# Reading a Binder Interface on an SCP Domain-Containing Protein

## The starting design and how it sits

The target is an SCP domain-containing protein from the fabids, a large group of flowering plants. The binder is a minibinder of 89 residues. Every structure here is a computed model, and whether a mutation helps or hurts binding is likewise a computer prediction that no experiment has confirmed.

Target sequence: MGFTRLYFPLSLFCFTGLVLTHVYAFPVRNPNQDFVDAHNAARAQVGVGPLSWNHTLAAYALKYANQQVTKNCEMEHSGGPYGENLAEGYGSMTGEEAVKFWLTEKQHYDYHSNSCVGDECLHYTQVVWRKSVHLGCARVKCHNGWMFVICSYYPPGNIEGQRPY

Starting binder sequence: QEERKLPMDSILLDHGIKDPEEKKEQLKAFKERLLEILEKYPGFKSEYKDEILEILDNNENLTEEQAKELNRLFRKFFKELREYKKENQ

Structure prediction before any mutation:
């Protein structure tokens, strides 16, 4: 039951005969939209244009994620041509949670030196990588109960000698 | 093509689980995952294994600070594992 926007049931029809069962429609949340929205919120904070979802990258990400299901979410990059962020968590993990976890690395990115200081930052720099314009992600549960998340980026970010922004 | 760097692998601890029994299961799963890795790579020796196990074995629930520390220790553990795998496989 996902349909109309929340704003309609409350403000417009409070009269007799219109006392409907108020069915608030949340926007239909495409799980892929959680990934896109979280990326683009972070990119906006640093003045970088938005990513758009790409079906080729999403298919690539899903194919690789499905291979990890029988490998108990082995923590390895796919080795393909795209930029790539991975995340794992036990139980459930949403796309928004995965991206927020990657974004915790912002505190370690030093803009002036264009380097990671104190800890890793390359998940963050990929999320906000200006030249990356396409995104595709997948989220699968492995047989050991772990959730595996992969996002693929094109053009790939984290290029030696270049800046995210 | 210019050379790109890939980020280190990431494990998220305590992502939205609020039920105490589910948190206890999460901690058990982290320990089982650690032990599986050590069994798969018997020559691998981690500087952080004992500290990770101490946290996992002595707590049924973690504070927010303990969860952050555990995540930090797992990042270091996986960094060591990646270097070991490069050198040995």
């Amino acid at each position: 039951m996902g349909f109309t926007r929340l704003y309609f049931p409350l403000s417009l029809f409070c009269f007799t005969g219109l006392v409907l069962t108020h069915v608030y429609a949340f926007p239909v949340r495409n799980p892929n939209q959680d990934f896109v929205d979280a990326h683009n919120a972070a990119r906006a904070q640093v003045g970088v244009g938005p990513l758009s979802w790409n079906h080729t990258l999403a298919a690539y990400a899903l194919k690789y994620a499905n291979q990890q299901v029988t490998k108990n979410c082995e923590m390895e990059h796919s080795g393909g041509p795209y930029g790539e962020n991975l995340a794992e968590g036990y139980g459930s993990m949403t796309g928004e949670e995965a991206v927020k976890f990657w974004l915790t690395e912002k505190q370690h990115y030093d803009y002036h030196s264009n380097s990671c200081v104190g800890d890793e930052c390359l998940h963050y720099t990929q999320v906000v990588w200006r030249k990356s314009v396409h995104l595709g992600c997948a989220r699968v549960k492995c047989h050991n109960g772990w959730m595996f998340v992969i996002c693929s980026y094109y053009p790939p970010g984290n290029i030696e000698g270049q800046r995210p922004y | 093509q210019e050379e790109r760097k890939l980020p280190m692998d990431s494990i998220l601890l305590d992502h939205g689980i609020k039920d105490p029994e589910e948190k206890k299961e999460q901690l058990k799963a982290f320990k089982e995952r650690l032990l599986e890795i050590l069994e798969k790579y018997p020559g691998f020796k981690s500087e952080y294994k004992d500290e990770i196990l101490e946290i996992l074995d002595n707590n049924e629930n973690l504070t927010e600070e303990q969860a952050k520390e555990l995540n930090r220790l797992f990042r270091k553990f996986f960094k060591e594992l990646r270097e070991y795998k490069k050198e040995n496989q």

In the model, the binder lays a long leading loop across the target and backs it with helices. In that loop, binder K5 forms a salt bridge with target E160, L12 rests among target M93, E97 and F101, and I11 lies against target M75 and W146. On the first helix, F30 and R33 also meet W146, and R33 pairs with target E88. On the third helix, R75 pairs with target E105 and K85 with target E76.

Each variant below changes the working design, meaning the best predicted binder so far. Its mutations are kept only if it is predicted to improve on that design. Try to guess each outcome before reading the result.

## The leading loop

What happens with K5R/M8F? Binder K5 lies against target L122 and E160, with a salt bridge to E160 and a backbone-to-backbone hydrogen bond with N158. M8 sits on target E120, and its backbone bonds to H123.

Result: The predicted effect is neutral, so the working design stays as it is. R5 and F8 keep all of these contacts. Arginine probably substitutes well because it carries the same positive charge toward E160.

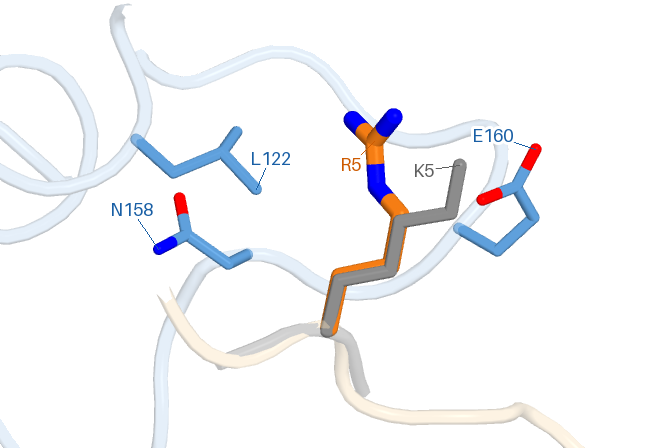
Close-up of K5R with target residues L122, N158 and E160; the old side chain is gray, the new one orange and the target's residues blue. The close-ups each come from a single predicted structure, whose polar contacts are dashed; the description keeps to bonds found in a majority of the models.

Does R4K/P7T change the loop's grip? The R4 side chain hydrogen-bonds to the target backbone at G80 and Y82 and rests on P156 and I159. P7 touches target L122 and H123, and its backbone bonds to H77.

Result: This variant is about as good a predicted binder as the working design, which is kept. K4 and T7 have only slight contact, with target I159 and L122 respectively, and the neighbouring E2 and E3 lose their bonds to target Q162 and E160. The contacts don't explain why so much loss leaves the prediction level.

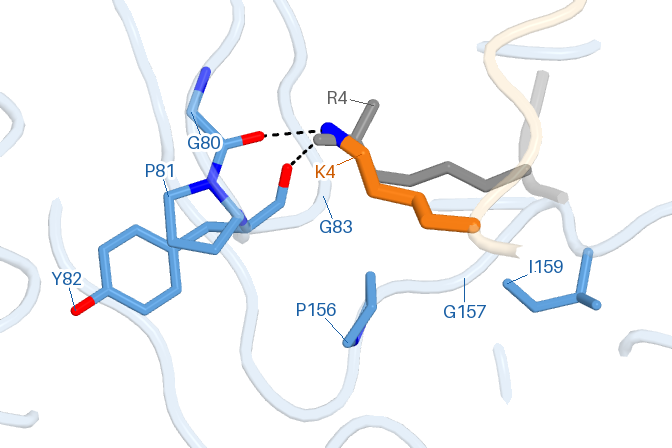
Close-up of R4K with target residues G80, P81, Y82, G83, P156, G157 and I159.

How does D9N/L12V fare? D9 touches target M75. L12 lies against target M93, E97 and F101, and its backbone pairs with that of E88.

Result: The modelled interaction is essentially unchanged, and the working design stands. The N9 side chain adds a hydrogen bond to the backbone of M75. V12 keeps its backbone pairing and its contact with M93 and F101, though not with E97. Valine is smaller than leucine but still nonpolar, which may be why little changes.

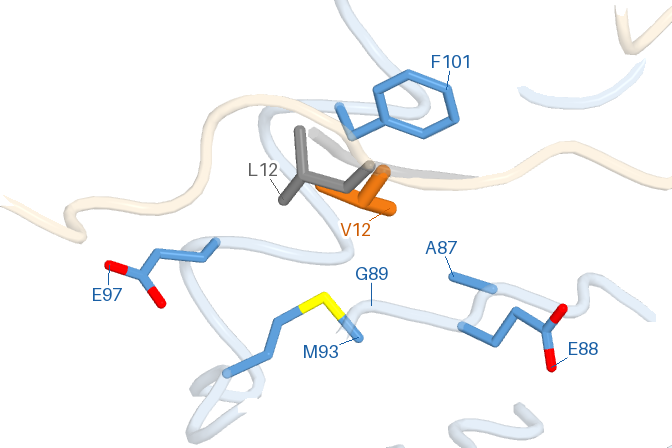
Close-up of L12V with target residues A87, E88, G89, M93, E97 and F101.

## Position 9 and the helices

What does D9G/F30H do? D9 still touches only target M75, while F30, on the first helix, lies against target W146.

Result: This is a better predicted binder, and it becomes the working design, now with G9 and H30. G9 makes only light contact with target M75, L86 and H123, while H30 stays against W146. Nearby, S10 gains a backbone pairing with L86, and the Q26 side chain bonds to the backbone of Y90. Histidine may suit W146 by keeping an aromatic ring while adding polarity, but the two mutations can't be separated.

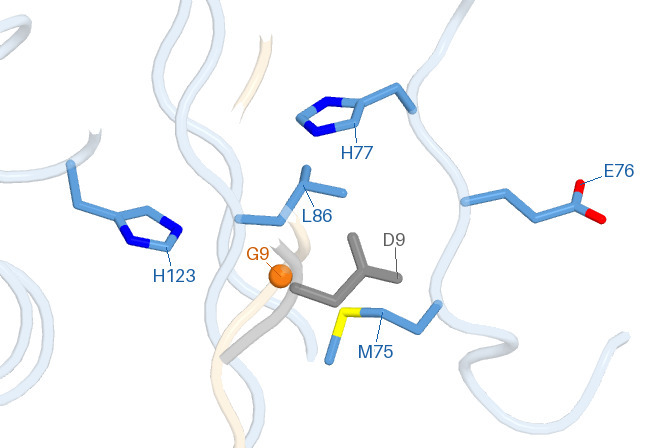
Close-up of D9G with target residues M75, E76, H77, L86 and H123.

Would H30I/N71L suit the same helices? H30 rests on target W146, and N71, on the third helix, rests on target F101.

Result: The predicted effect is negative, and the working design keeps H30 and N71. Both new residues hold their neighbours, but Q26 loses its bond to the Y90 backbone, and F78 no longer meets target M75. Isoleucine has neither the ring nor the polarity of histidine, a possible cause, though N71L may contribute.

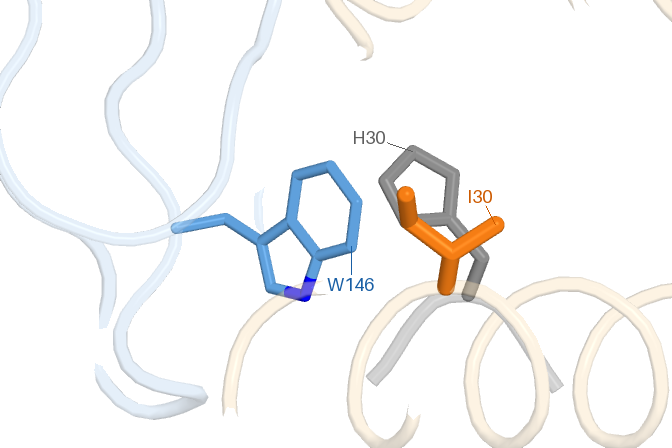
Close-up of H30I with target residue W146.

Can larger or more polar rings help, as in E25W/F78Y? E25 only grazes target Y90 from the first helix, and F78 lies against target M75 from the third.

Result: The modelled interaction gets weaker, so neither mutation is kept. W25 still only grazes Y90, and Y78 has no lasting contact with the target. Tyrosine's hydroxyl makes it more polar than phenylalanine, which may suit M75 less well, but the tryptophan could also be at fault.

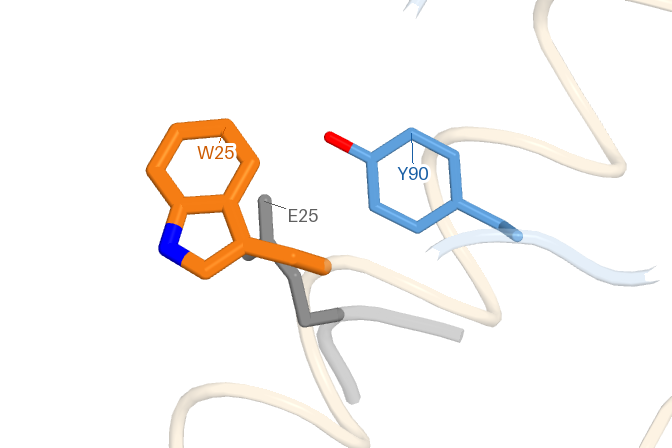
Close-up of E25W with target residue Y90.

## Around W146 and E88

What if the charge moves from helix to loop, as in I11R/R33V? I11 lies against target W146. R33 touches W146 too, forms a salt bridge with E88, and its side chain bonds to the backbone of C73.

Result: This is a much poorer predicted binder, and the working design is unchanged. R11 takes up both the salt bridge to E88 and the bond to the C73 backbone, while V33 keeps only W146. Contacts alone would suggest a fair exchange. One possibility is that a charged side chain at position 11 suits W146 less well than a nonpolar one.

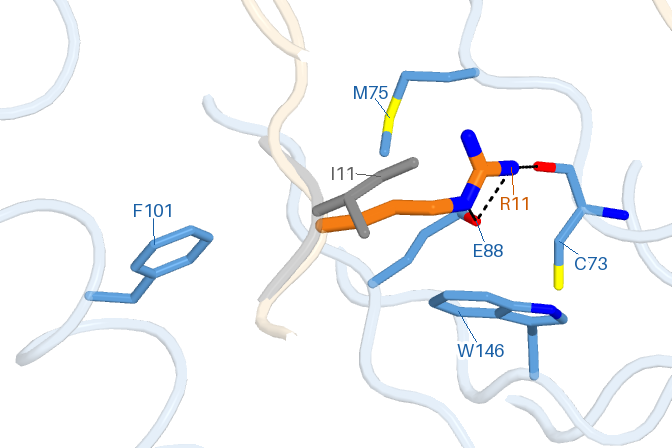
Close-up of I11R with target residues C73, M75, E88, F101 and W146.

## Position 10, beside F101

Is S10T/R72F tolerated? S10 pairs backbone to backbone with target L86 and E88 and touches F101. R72, on the third helix, forms a salt bridge with target D119.

Result: The prediction barely moves, and the working design is retained. T10 keeps every S10 contact, as might be expected of a residue that is also small and carries a hydroxyl. F72 still touches D119 but can't form the salt bridge, with no visible penalty for the pair.

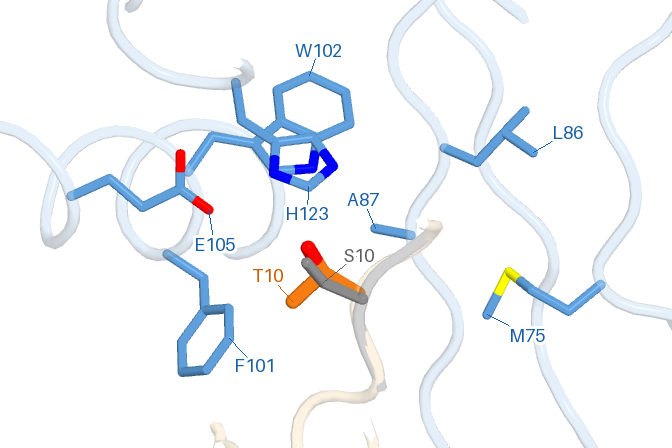
Close-up of S10T with target residues M75, L86, A87, F101, W102, E105 and H123.

What about R4T/S10L? R4 reaches the target backbone at G80 and Y82 and touches P81 and P156. S10 has the contacts just described.

Result: Again there is no clear predicted difference, and the working design stays. T4 grazes target P156 through I159 and loses its hydrogen bonds. L10 keeps its backbone pairings and adds contact with W102 and H123. The larger nonpolar side chain may offset what position 4 gives up, but the pair can't show this.

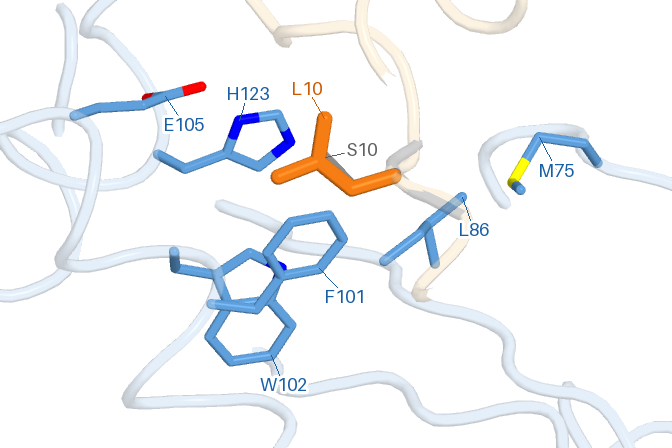
Close-up of S10L with target residues M75, L86, F101, W102, E105 and H123.

## R33 and I11 revisited

Does D14F/R33Q ease a charge problem or create one? D14 sits near target E97, which is also negative. R33 still has its salt bridge to E88, its bond to the C73 backbone and its contact with W146.

Result: The predicted effect is strongly negative, and both mutations are dropped. F14 finds no stable partner on the target. Q33 keeps W146 and a hydrogen bond to E88 but loses the salt bridge and the C73 bond. Glutamine is neutral, so weaker attraction to E88 is a plausible cause, though D14F isn't ruled out.

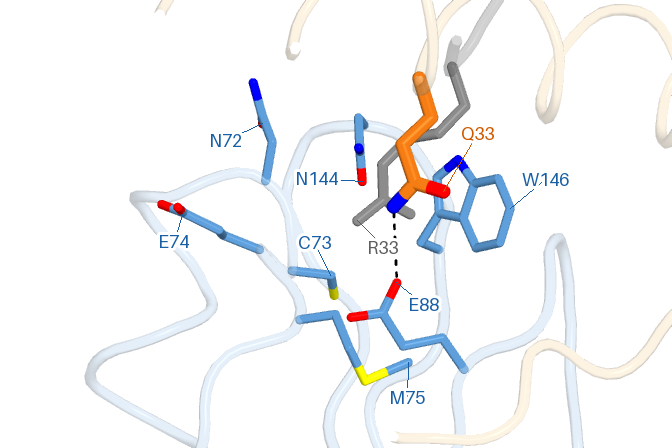
Close-up of R33Q with target residues N72, C73, E74, M75, E88, N144 and W146.

With R33 left in place, how does I11R/E36Q do? I11 lies against target W146, and E36, on the first helix, hydrogen-bonds to target N72.

Result: The modelled interaction gets much weaker, and the working design holds. R11 now only skims target M75 and E88, and Q36 makes no lasting contact. As before, a charged residue may fit poorly where a nonpolar one met W146, though the loss at position 36 could also matter.

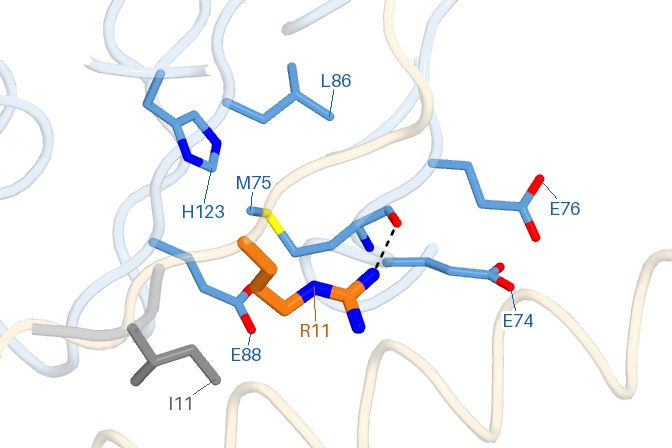
Close-up of I11R, with the old binder laid onto the new pose and target residues E74, M75, E76, L86, E88 and H123.

## Positions 10 and 71, beside F101

Can position 10 take a large ring, as in S10Y/N71E? S10 pairs with the target backbone at L86 and E88 and touches F101, which N71 also touches.

Result: This is a poorer predicted binder, so S10 and N71 remain. Y10 reaches F101, W102, E105 and H123 and hydrogen-bonds to E105, but loses its backbone pairing with L86. E71 still meets F101. Tyrosine's bulk may disturb the loop, but the new charge at position 71 is an equal suspect.

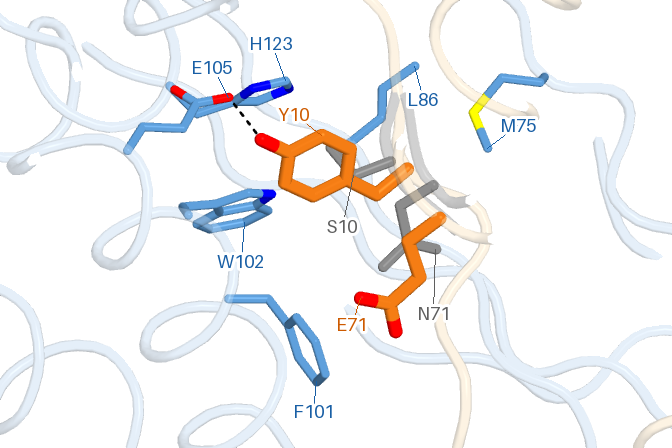
Close-up of S10Y and N71E with target residues M75, L86, F101, W102, E105 and H123.

## Positions 9 and 12

What does G9D/L12F bring? G9 makes only light contact with target M75, L86 and H123. L12 touches M93 and F101 and pairs with the backbone of E88.

Result: The predicted effect is positive, and the working design now carries D9, F12 and H30. D9 is the residue the starting design had, but here it does more: it touches target M75, H77 and L86, and its side chain bonds to H77, H123 and the backbone of L86. F12 keeps F101 and the backbone pairing but not M93. An acidic, polar side chain plausibly suits two histidines, though the gain belongs to the pair.

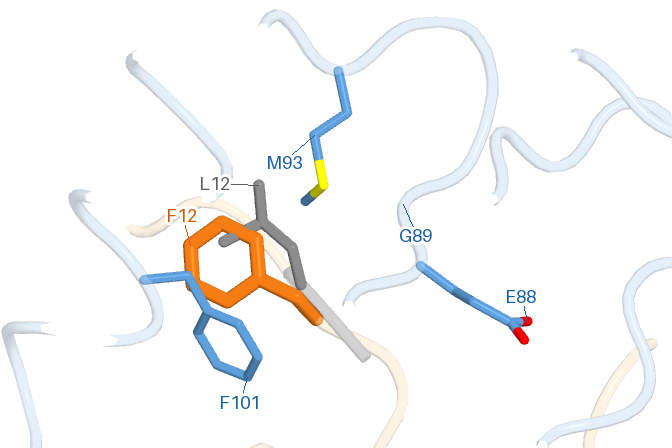
Close-up of L12F with target residues E88, G89, M93 and F101.

## Position 11 and the charged helix ends

Can the loop take L6I/I11S? L6 rests on target H77, and I11 on target W146.

Result: This is a far poorer predicted binder, and the working design is untouched. I6 still covers H77. S11 gains a hydrogen bond to E88 but leaves W146, and D9 loses its bonds to H123 and the L86 backbone. Serine is small and polar, so lost nonpolar contact with W146 is the likelier cause.

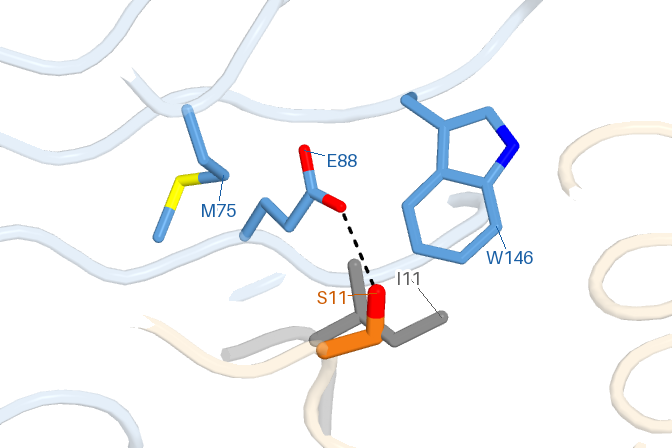
Close-up of I11S with target residues M75, E88 and W146.

What about A29V/K85M? A29, on the first helix, touches target Y90. K85, on the third, forms salt bridges with target E74 and E76.

Result: The modelled interaction weakens greatly, and both original residues stay. V29 still touches Y90, whereas M85 makes no lasting contact. Methionine has no charge to offer the two glutamates, which may explain the drop, though valine's extra bulk can't be excluded.

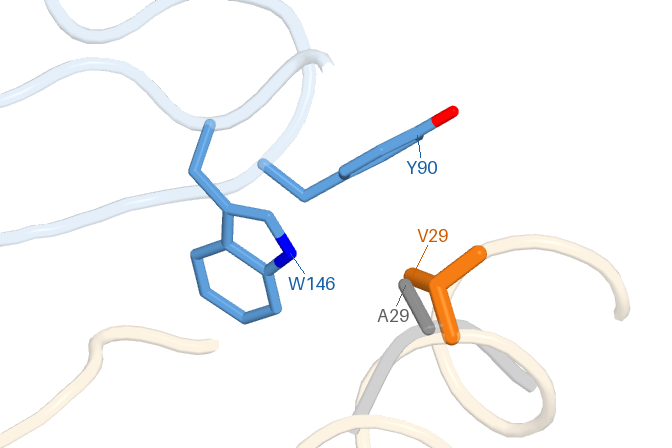
Close-up of A29V with target residues Y90 and W146.

If the charge at position 33 is kept, does I11S/R33K work? I11 meets target W146. R33 meets it too, with its salt bridge to E88 and its bond to the C73 backbone.

Result: The predicted effect is negative, and the working design is kept. K33 holds W146 and the E88 salt bridge, and bonds to the N72 backbone instead of C73's. S11 only grazes E88 and F101. With the charge preserved, the loss of nonpolar contact at position 11 is a reasonable suspect, but lysine may share the blame.

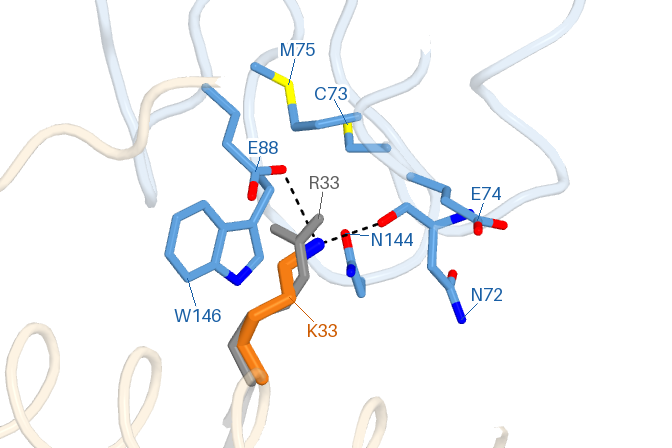
Close-up of R33K with target residues N72, C73, E74, M75, E88, N144 and W146.

## Position 12 and the outer contacts

Does F12T/K79R matter? F12 touches target F101 and pairs with the backbone of E88. K79, on the third helix, forms a salt bridge with target E120.

Result: The prediction is much the same, so nothing is carried forward. T12 keeps F101 but loses the backbone pairing, and R79 keeps the salt bridge, as its matching positive charge would suggest.

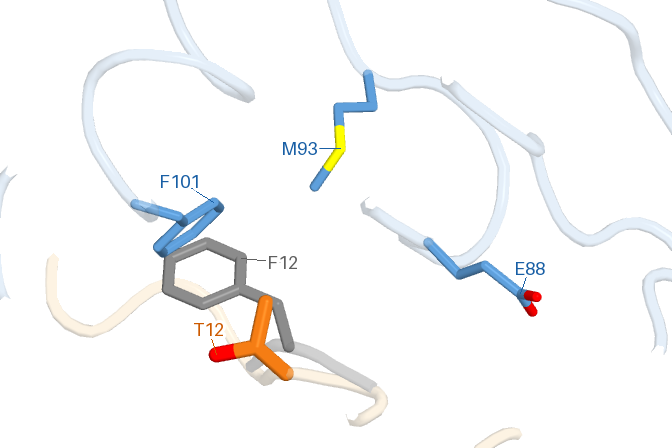
Close-up of F12T with target residues E88, M93 and F101.

And E2D/F12H? E2 touches target I159 and hydrogen-bonds to Q162, while F12 has the contacts just described.

Result: No real predicted change appears, and the working design stands. D2, one carbon shorter than glutamate, has no lasting contact. H12 touches M93 and F101 without the backbone pairing. The contacts don't show why these losses cost so little.

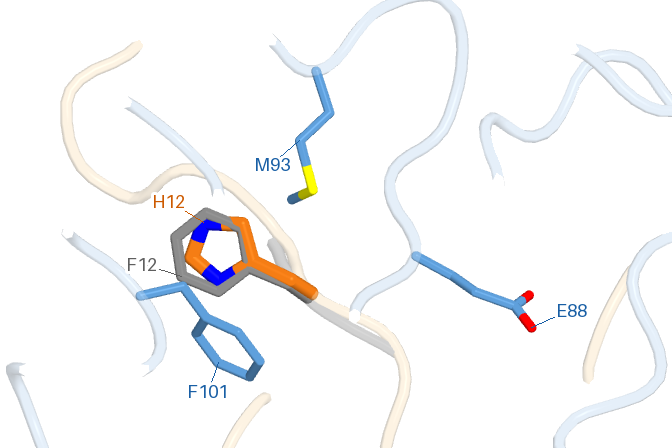
Close-up of F12H with target residues E88, M93 and F101.

## What this target wants from a binder

The best predicted binder is the G9D/L12F variant. It differs from the starting design only by L12F and F30H, since position 9 has returned to aspartate.

Final binder sequence: QEERKLPMDSIFLDHGIKDPEEKKEQLKAHKERLLEILEKYPGFKSEYKDEILEILDNNENLTEEQAKELNRLFRKFFKELREYKKENQ

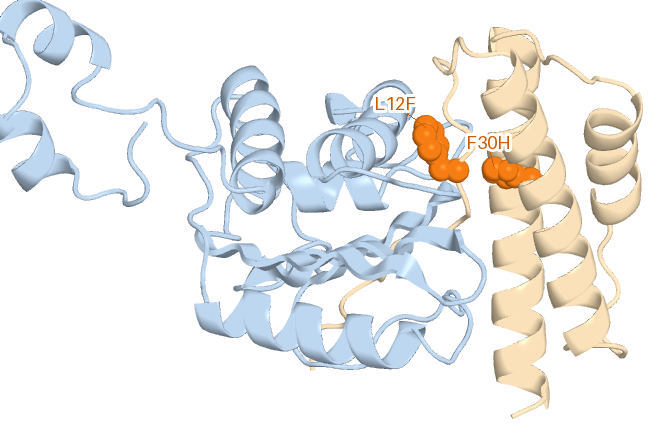
The whole final complex, with the target pale blue, the binder pale orange and the side chains that differ from the start as orange spheres.

The predictions favor a nonpolar residue at binder position 11, against target W146. Arginine and serine there always come with a poorer prediction, whatever the partner mutation, even when they gain polar contacts with E88. At position 33 they favor arginine, which joins E88, the C73 backbone and W146. Valine, glutamine and lysine all appear in poorer variants, but always beside another mutation, so the size of each effect is uncertain.

A positive charge at position 85 probably suits target E74 and E76. At position 5, lysine and arginine seem interchangeable opposite E160. Histidine looks better than isoleucine beside W146 at position 30, and aspartate at position 9 can serve target H77 and H123, though both readings rest on paired mutations.

Other places are more forgiving. Position 12 accepts several side chains that keep touching F101, position 4 tolerates losing its arginine, and position 10 takes threonine or leucine, while tyrosine is doubtful. What the predictions most advise against is putting polar or charged residues at position 11, or giving up the positive charge at position 33.